Client: The target is a DUF4430 domain-containing protein from Pontibacter, possibly just one domain of it: MNKSKSIILALTLAVTALFSFKQYEQAASKETMTVIVSNRGGNMLVNISIAGDSSSFIQKRVKAENEHDYSGALQIIKAHQDKGWQIKNSSYTTSIEPDSDQDYYLYFLLEK

The starting binder is a nanobody: QVQLVESGGGPVEAGGSLRLSCAASGRTFSILNMAWFRQAPGKEREFLSVLALAVNLTSIADSVKGRFTMSRDPAKITVYLQMNGLKPEDTAVYYCAALKDGEEVRLSEAGEFDDWGQGTQVTVSS

Folding the sequences together gives this model.
Amino acid sequence: MNKSKSIILALTLAVTALFSFKQYEQAASKETMTVIVSNRGGNMLVNISIAGDSSSFIQKRVKAENEHDYSGALQIIKAHQDKGWQIKNSSYTTSIEPDSDQDYYLYFLLEK
Amino acid sequence: QVQLVESGGGPVEAGGSLRLSCAASGRTFSILNMAWFRQAPGKEREFLSVLALAVNLTSIADSVKGRFTMSRDPAKITVYLQMNGLKPEDTAVYYCAALKDGEEVRLSEAGEFDDWGQGTQVTVSS
């Protein structure tokens, strides 16, 4: 086998190996995470739960400058993305509570 | 200050069902989370289920998933634990707990909860 054919074969094998590793990672990574940010007039709670892991349910209070400041909550989402979590869906909604009609909720569905 | 009162415990045969209730009173507007724990003789308190009230999100321990279900009364701060397929190993004192505040809390940890009921005994005979 001449030099050019050996190089092409090696690159082909490397690409095939990387593709197989990528598919294995995706198949093995079936974890889902729900993150719900409740925002009541700037009082923000971030609720984090991984499906199938009851010990994973964490609630974090996030400091906000005002009711429109989501930077702290988004930093938490970013920290999960840095660990390999991907946002698969997000939504924004309001809910009317007996004591307030300005409650806002951000929902994120993450997978890894 | 919050008071929690559990009810609905008692003796039951293996395979039977019970529904526990926990009524909260006092300064209930500050409650963020309510949970069920149990403690068998000689063991540490075991997490069963938690409800984050603001987002109506629950979590249930793997050991009882499929048999136990947590729910709430939509009109008041009352939570329930429906227990089906009871086994002798479910014999324990069942506790309701409430959490009002926390900067960062793991909701499965008993040490995180501020207020506790006196407990209700569940005894499962074979």

Where does it sit?

Consultant: Mainly on the target's strands and the loop residue F57. The binder's CDR3 pairs its backbone with target F57, Q59 and R61, its CDR2 lies against target I36, F57 and Y105, and its CDR1 reaches target L45 and Q59. Numbering runs sequentially along each chain, with no antibody scheme.

Every structure and effect here comes from computer prediction, not measurement. Each mutant is built on and compared with the working design, meaning the best so far, and only improvements carry forward.

Client: True or false: L to K at position 57, in the binder's CDR2, would boost affinity.

Consultant: False; predicted affinity falls sharply. The leucine rests against target F57, whereas the lysine mutant has no reliable pose. Putting a charge in place of a hydrophobic contact may be costly in this design, but there are no new contacts to check that against.

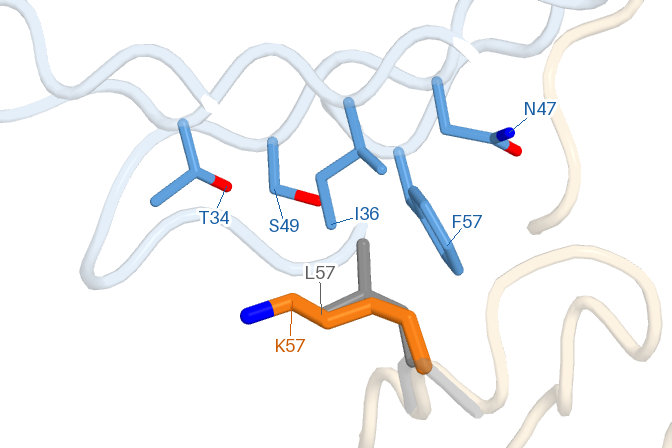
L to K at binder position 57 near target I36, S49 and F57, with the old side chain gray, the new one orange and target residues blue. Dashes in these pictures mark polar contacts in a single prediction; the text goes by what most predictions agree on, which may be fewer bonds.

Client: Is L to F at position 32, in CDR1, predicted to strengthen or weaken binding?

Consultant: To weaken it. Both side chains lie against target L45, so the larger ring finds no new partner. The contacts alone don't explain the drop.

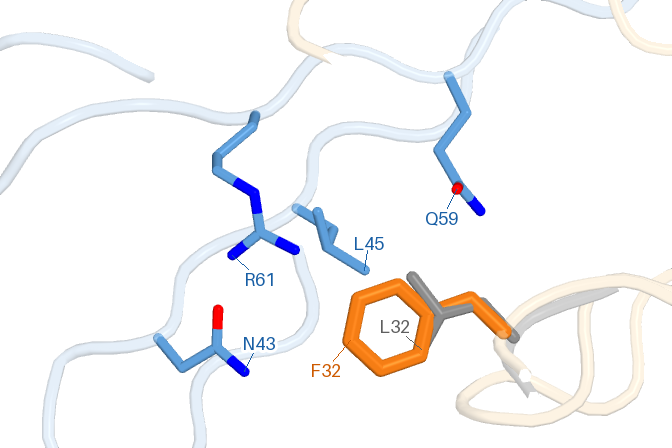
L to F at binder position 32, with target N43, L45, Q59 and R61.

Client: With G to F at position 102, in CDR3, does the binder hold on any differently?

Consultant: Yes, it is predicted to hold on better, and this becomes the working design. The glycine only grazes target R61. Phenylalanine packs against target L45 and Q59, and its backbone hydrogen-bonds to R61. Binder S108 also gains packing and a hydrogen bond with target S55. The ring probably covers surface that glycine, with no side chain, leaves bare.

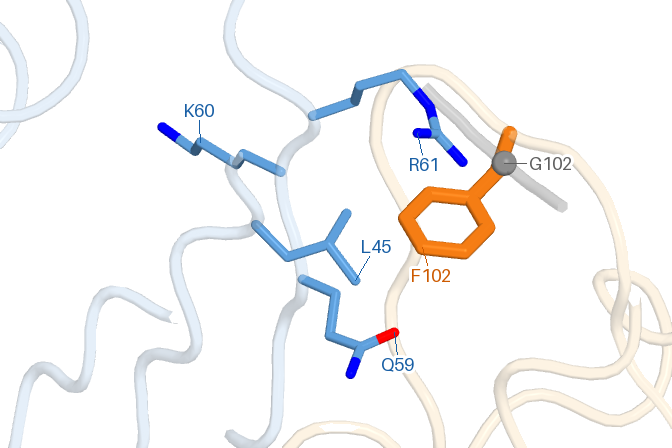
G to F at binder position 102, with target L45, Q59, K60 and R61.

Client: Give me a call on E to D at position 103: keep, cut or indifferent?

Consultant: Indifferent; predicted binding is flat, so the glutamate stays. Either residue makes a backbone-to-backbone hydrogen bond with target R61, which a shorter side chain need not disturb.

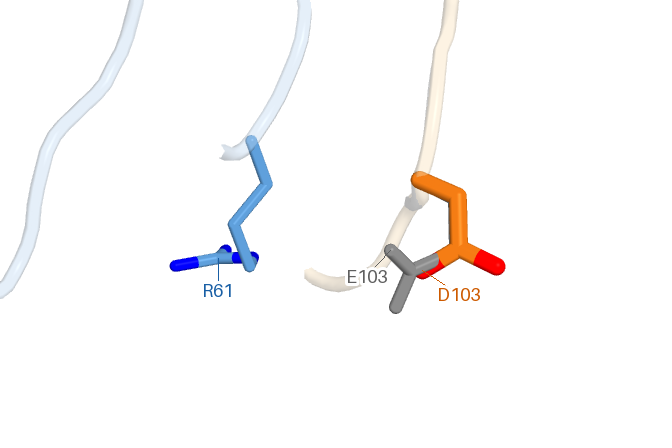
E to D at binder position 103, with target R61.

Client: Does F to W at position 102 weaken or strengthen the association?

Consultant: It weakens it greatly, by prediction. Phenylalanine fits against target L45 and Q59, but with tryptophan the complex cannot be placed with confidence. The double ring may be too large for that spot.

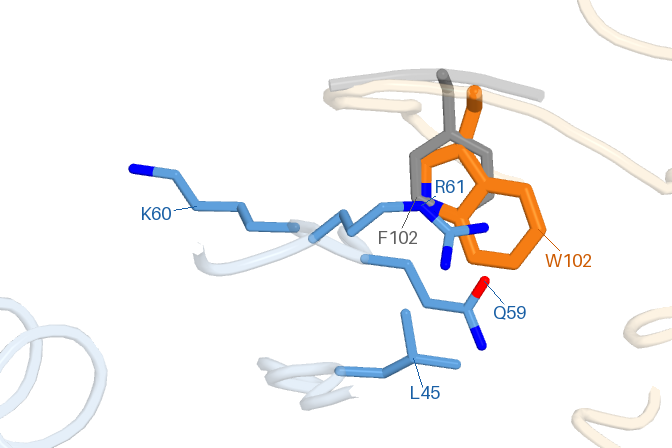
F to W at binder position 102, with target L45, Q59, K60 and R61.

Client: With V to R at position 105, also in CDR3, does the mutant bind more tightly than the working design?

Consultant: No, it is predicted to bind far less tightly. The valine pairs its backbone with target Q59 and packs against that residue. Arginine gives no dependable pose, perhaps because a long, charged side chain is hard to fit where the backbones meet.

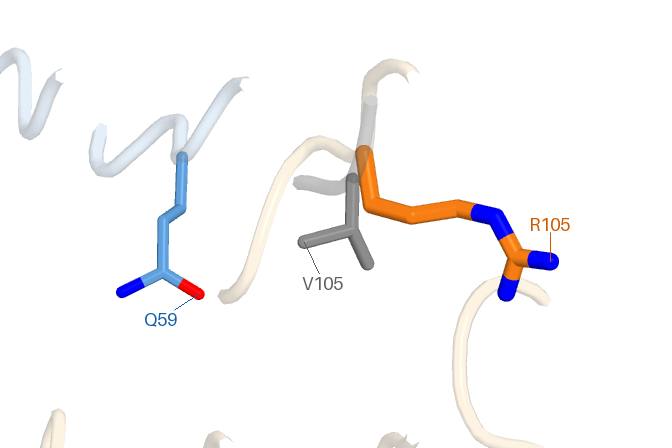
V to R at binder position 105, with target Q59.

Client: True or false: D to T at position 101 would raise affinity.

Consultant: False; computed affinity goes down. The aspartate forms a salt bridge with target R61 in the starting design, though it only brushes it in the working design. Threonine makes no consistent contact, and binder S108 loses its hydrogen bond to target S55. A negative charge near R61 may help even without close contact.

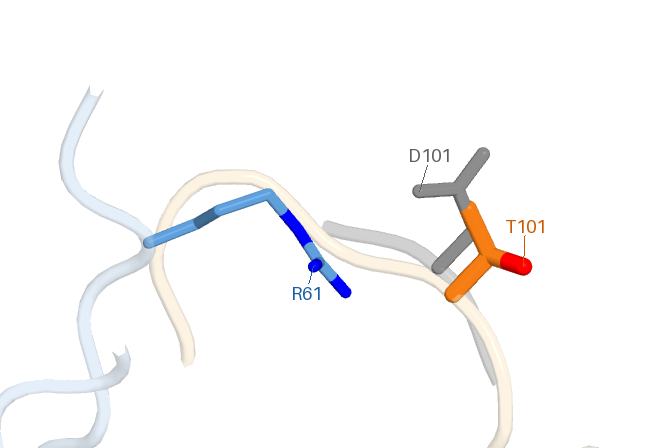
D to T at binder position 101, with target R61.

Client: Is A to R at position 54, in CDR2, expected to strengthen or weaken binding?

Consultant: To strengthen it, so it joins the working design. Alanine offers only a backbone hydrogen bond to target Y105. Arginine keeps that, hydrogen-bonds to both backbone and side chain of target S38 and N43, and packs against target R40 and L45. This network apparently outweighs the nearby positive charges of target R40 and R61, and the loss of binder S108's bond to target S55.

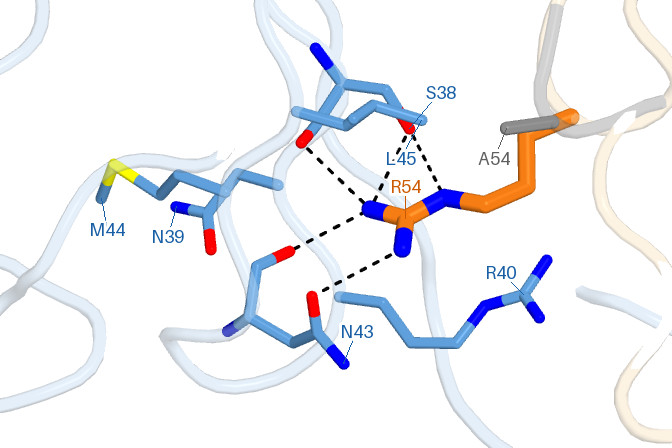
A to R at binder position 54, with target S38, R40, N43 and L45.

Client: If we swap A to I at position 52, does the grip change?

Consultant: Yes, the predicted grip loosens. Alanine touches target F57, and isoleucine touches N47 as well. However, binder V55 loses its own contact with N47, so the branched side chain may be crowding a neighbour out.

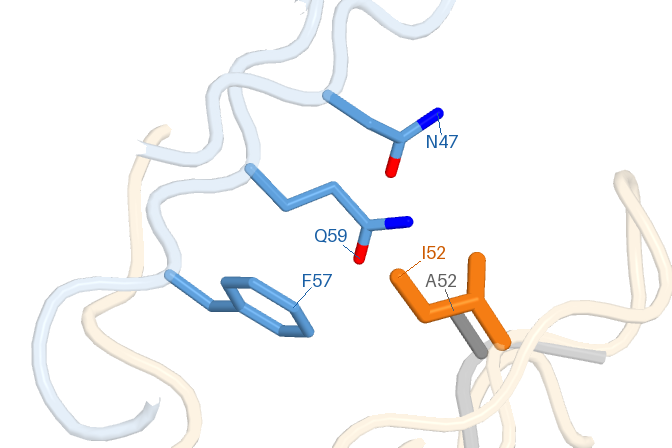
A to I at binder position 52, with target N47, F57 and Q59.

Client: Keep, cut or indifferent on F to Y at position 102?

Consultant: Cut; predicted binding is much worse. Tyrosine gives up the packing on target L45 and Q59 and the hydrogen bond to R61, which it now scarcely reaches. Binder D101 regains its salt bridge with R61, without rescuing the mutant. As with tryptophan, the site seems to have no room for a larger, more polar ring.

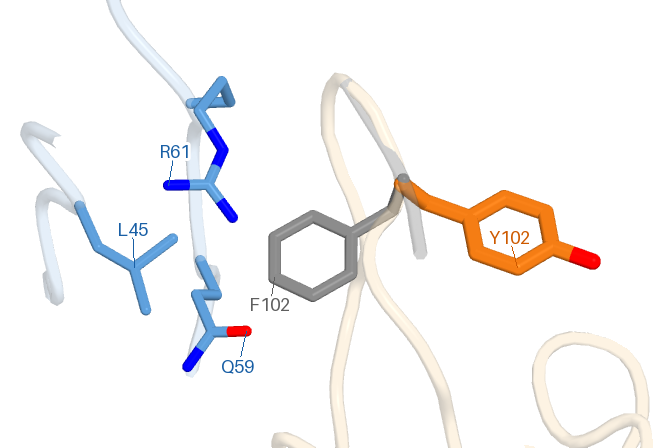
F to Y at binder position 102, with target L45, Q59 and R61.

Client: Does L to F at position 57 weaken or strengthen the association?

Consultant: Neither, in the prediction, so the leucine stays. In the working design it leans on target I36, while phenylalanine leans on target F57. That looks like an even trade of hydrophobic contacts.

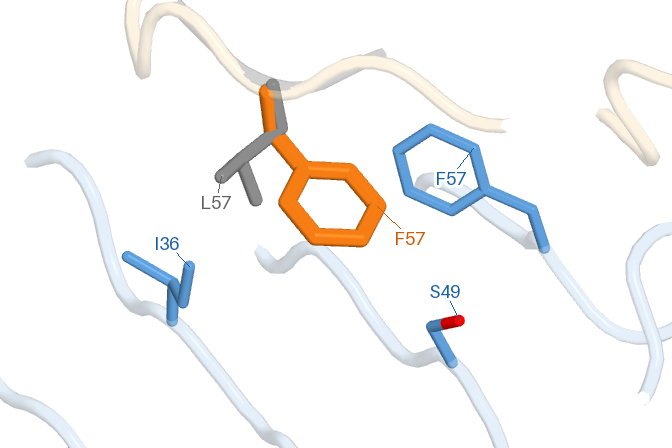
L to F at binder position 57, with target I36, S49 and F57.

Client: Does L to F at position 107, in CDR3, bind more tightly than the working design?

Consultant: No, modelled binding is far weaker. Both residues pair their backbone with target F57 and pack against F57 and Q59, and little changes elsewhere. The contacts don't account for so large a loss, though the ring could be straining a snug fit.

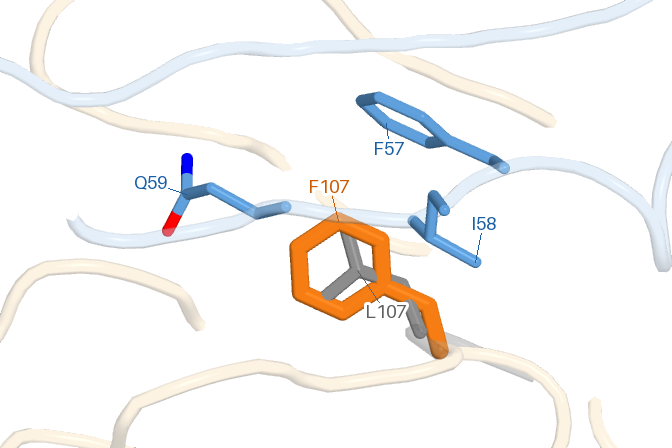
L to F at binder position 107, with target F57, I58 and Q59.

Client: True or false: L to I at position 57 would boost affinity.

Consultant: False; predicted affinity stays level. Isoleucine keeps the contact with target I36 and adds target F57, for no clear gain. The position seems not to discriminate much among these hydrophobic shapes.

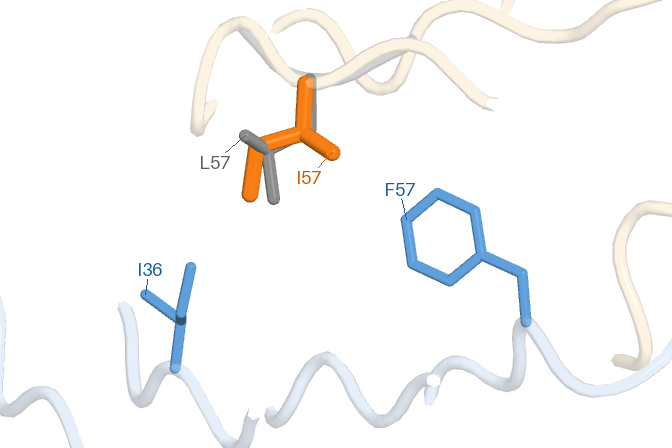
L to I at binder position 57, with target I36 and F57.

Client: Is R to Y at position 54 predicted to strengthen or weaken binding?

Consultant: To weaken it, by a wide margin. Tyrosine retains the packing on target R40 and L45 and the backbone bond to target Y105, but loses every hydrogen bond to target S38 and N43. That suggests those polar contacts, more than bulk, give arginine its value.

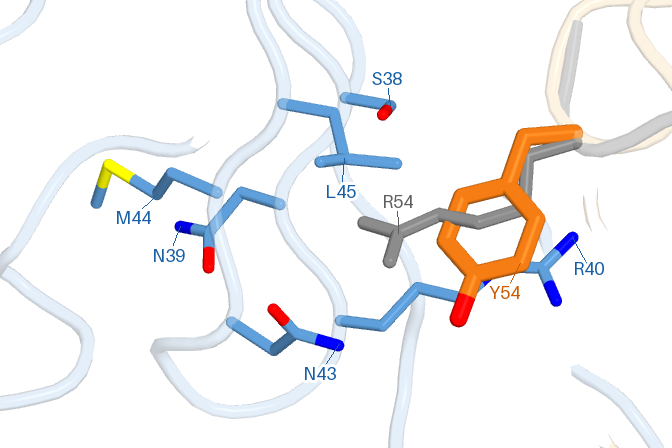
R to Y at binder position 54, with target S38, R40, N43 and L45.

Client: With V to H at position 55 and E to W at position 104 together, does the binder hold on differently?

Consultant: Yes, it is predicted to lose some hold. The valine packs on target I36, N47 and Y105. Histidine instead lies along target S38, N43, M44 and L45, with hydrogen bonds to S38 and Y105. Tryptophan keeps the glutamate's contact with target K60 and adds I58. But the pose shifts: binder V50 and A52 leave target F57, although binder F47 reaches it, and binder R54 loses its bond to the backbone of target S38. Neither substitution can be blamed individually.

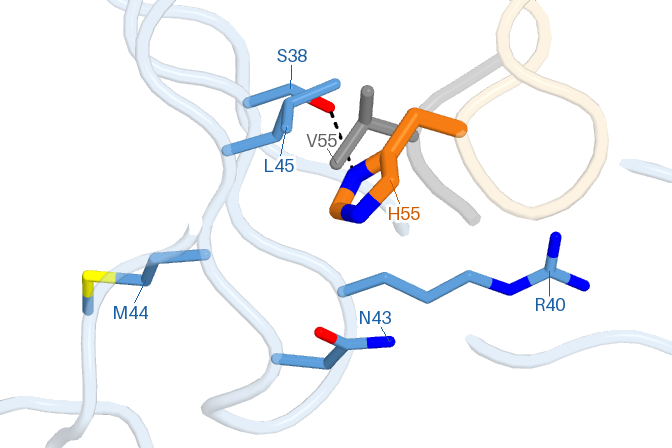
V to H at binder position 55, the old binder laid onto the new pose, with target S38, N43, M44 and L45.

Client: What is your call on V to M at position 105?

Consultant: Cut; predicted binding drops steeply. Methionine keeps the backbone pairing with target Q59 but not valine's packing there. Binder F102 also loses its hydrogen bond to target R61, and new contacts elsewhere don't compensate. Taken with arginine, this suggests long side chains fit poorly here.

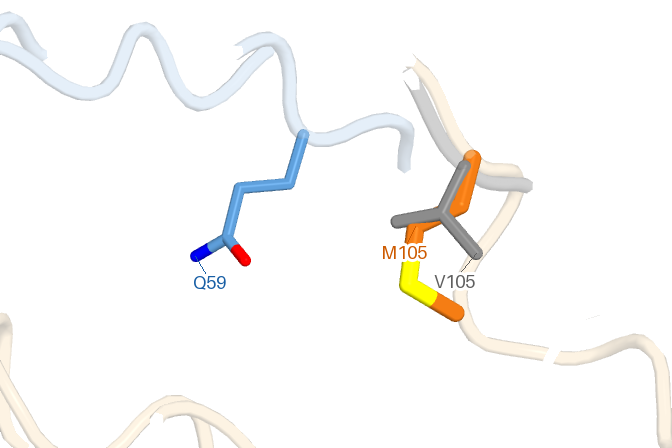
V to M at binder position 105, with target Q59.

Client: Do L to K at position 57 and V to A at position 105, together, weaken or strengthen the association?

Consultant: They are predicted to strengthen it, and both enter the working design. Lysine trades leucine's contact with target I36 for packing on target F57 and a hydrogen bond to target S49. Alanine keeps the backbone pairing with target Q59, without valine's packing. Binder E104 gains target I58, while binder S59 leaves target F57.

The credit can't be divided. The same lysine alone fares very badly in the starting design, so its effect may depend on the alanine, on R54 and F102, or on all of them.

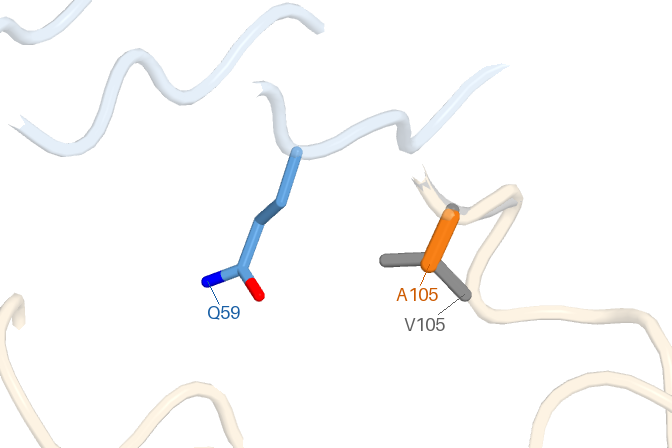
V to A at binder position 105, with target Q59.

Client: With R to Q at position 54 and A to S at position 105, is binding tighter than in the working design?

Consultant: No, it is expected to be less tight. Glutamine preserves most of arginine's hydrogen bonds and removes the like-charge pairing, but loses the bond to the side chain of target N43. Serine keeps the backbone pairing with target Q59. The missing bond or the added hydroxyl could be responsible; this mutant can't separate them.

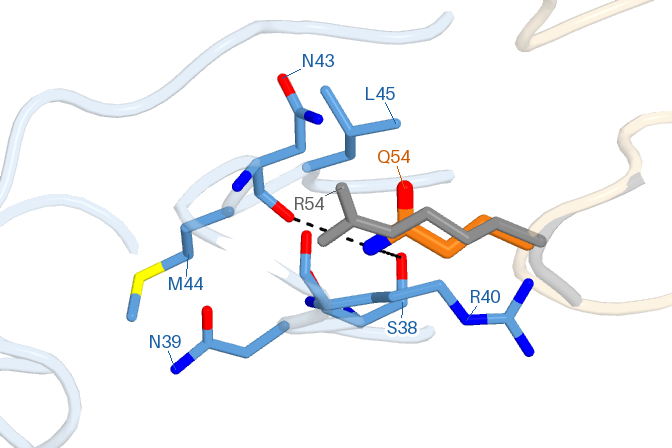
R to Q at binder position 54, with target S38, R40, N43 and L45.

Client: True or false: E to R at position 103 would boost affinity.

Consultant: False; computed affinity stays level, and the glutamate remains. The backbone bond to target R61 survives the charge reversal, again suggesting that the side chain matters little.

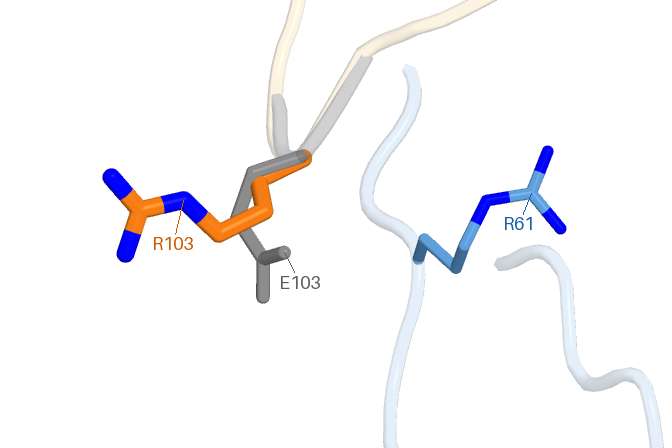
E to R at binder position 103, with target R61.

Client: Which design comes out best overall?

Consultant: The one carrying A to R at position 54, L to K at 57, G to F at 102 and V to A at 105. It is predicted to bind far better than the start, with a confidently modelled interface.

Its sequence is: QVQLVESGGGPVEAGGSLRLSCAASGRTFSILNMAWFRQAPGKEREFLSVLALRVNKTSIADSVKGRFTMSRDPAKITVYLQMNGLKPEDTAVYYCAALKDFEEARLSEAGEFDDWGQGTQVTVSS

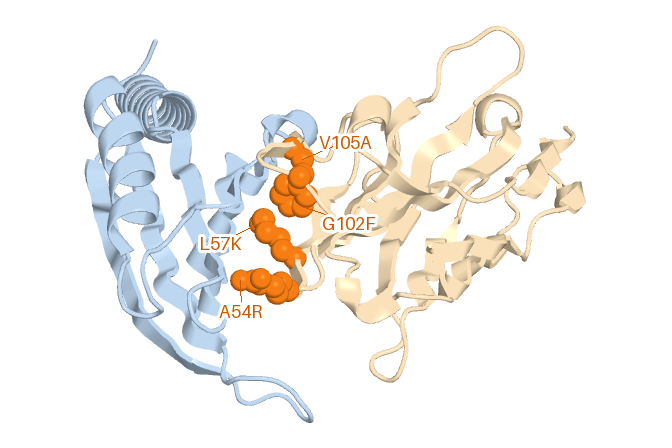
The whole final complex, target pale blue and binder pale orange, with side chains that differ from the start as orange spheres.

Client: So what does this target want from a binder?

Consultant: The predictions favor a CDR3 whose backbone pairs with target R61, Q59 and F57 through binder positions 103, 105 and 107. Position 103 tolerates either charge, 105 does best with a short nonpolar side chain, and 107 prefers leucine to phenylalanine. They also favor phenylalanine at 102, covering target L45 and Q59, and aspartate over threonine at 101.

In CDR2, they favor arginine at 54, hydrogen-bonding to target S38 and N43, and a small alanine at 52 against target F57. Position 57 accepts several hydrophobic residues, with lysine favored only in combination with the other retained substitutions.

They argue against tyrosine or tryptophan at 102, tyrosine at 54, long side chains at 105, and extra bulk at 32, 52 or 107.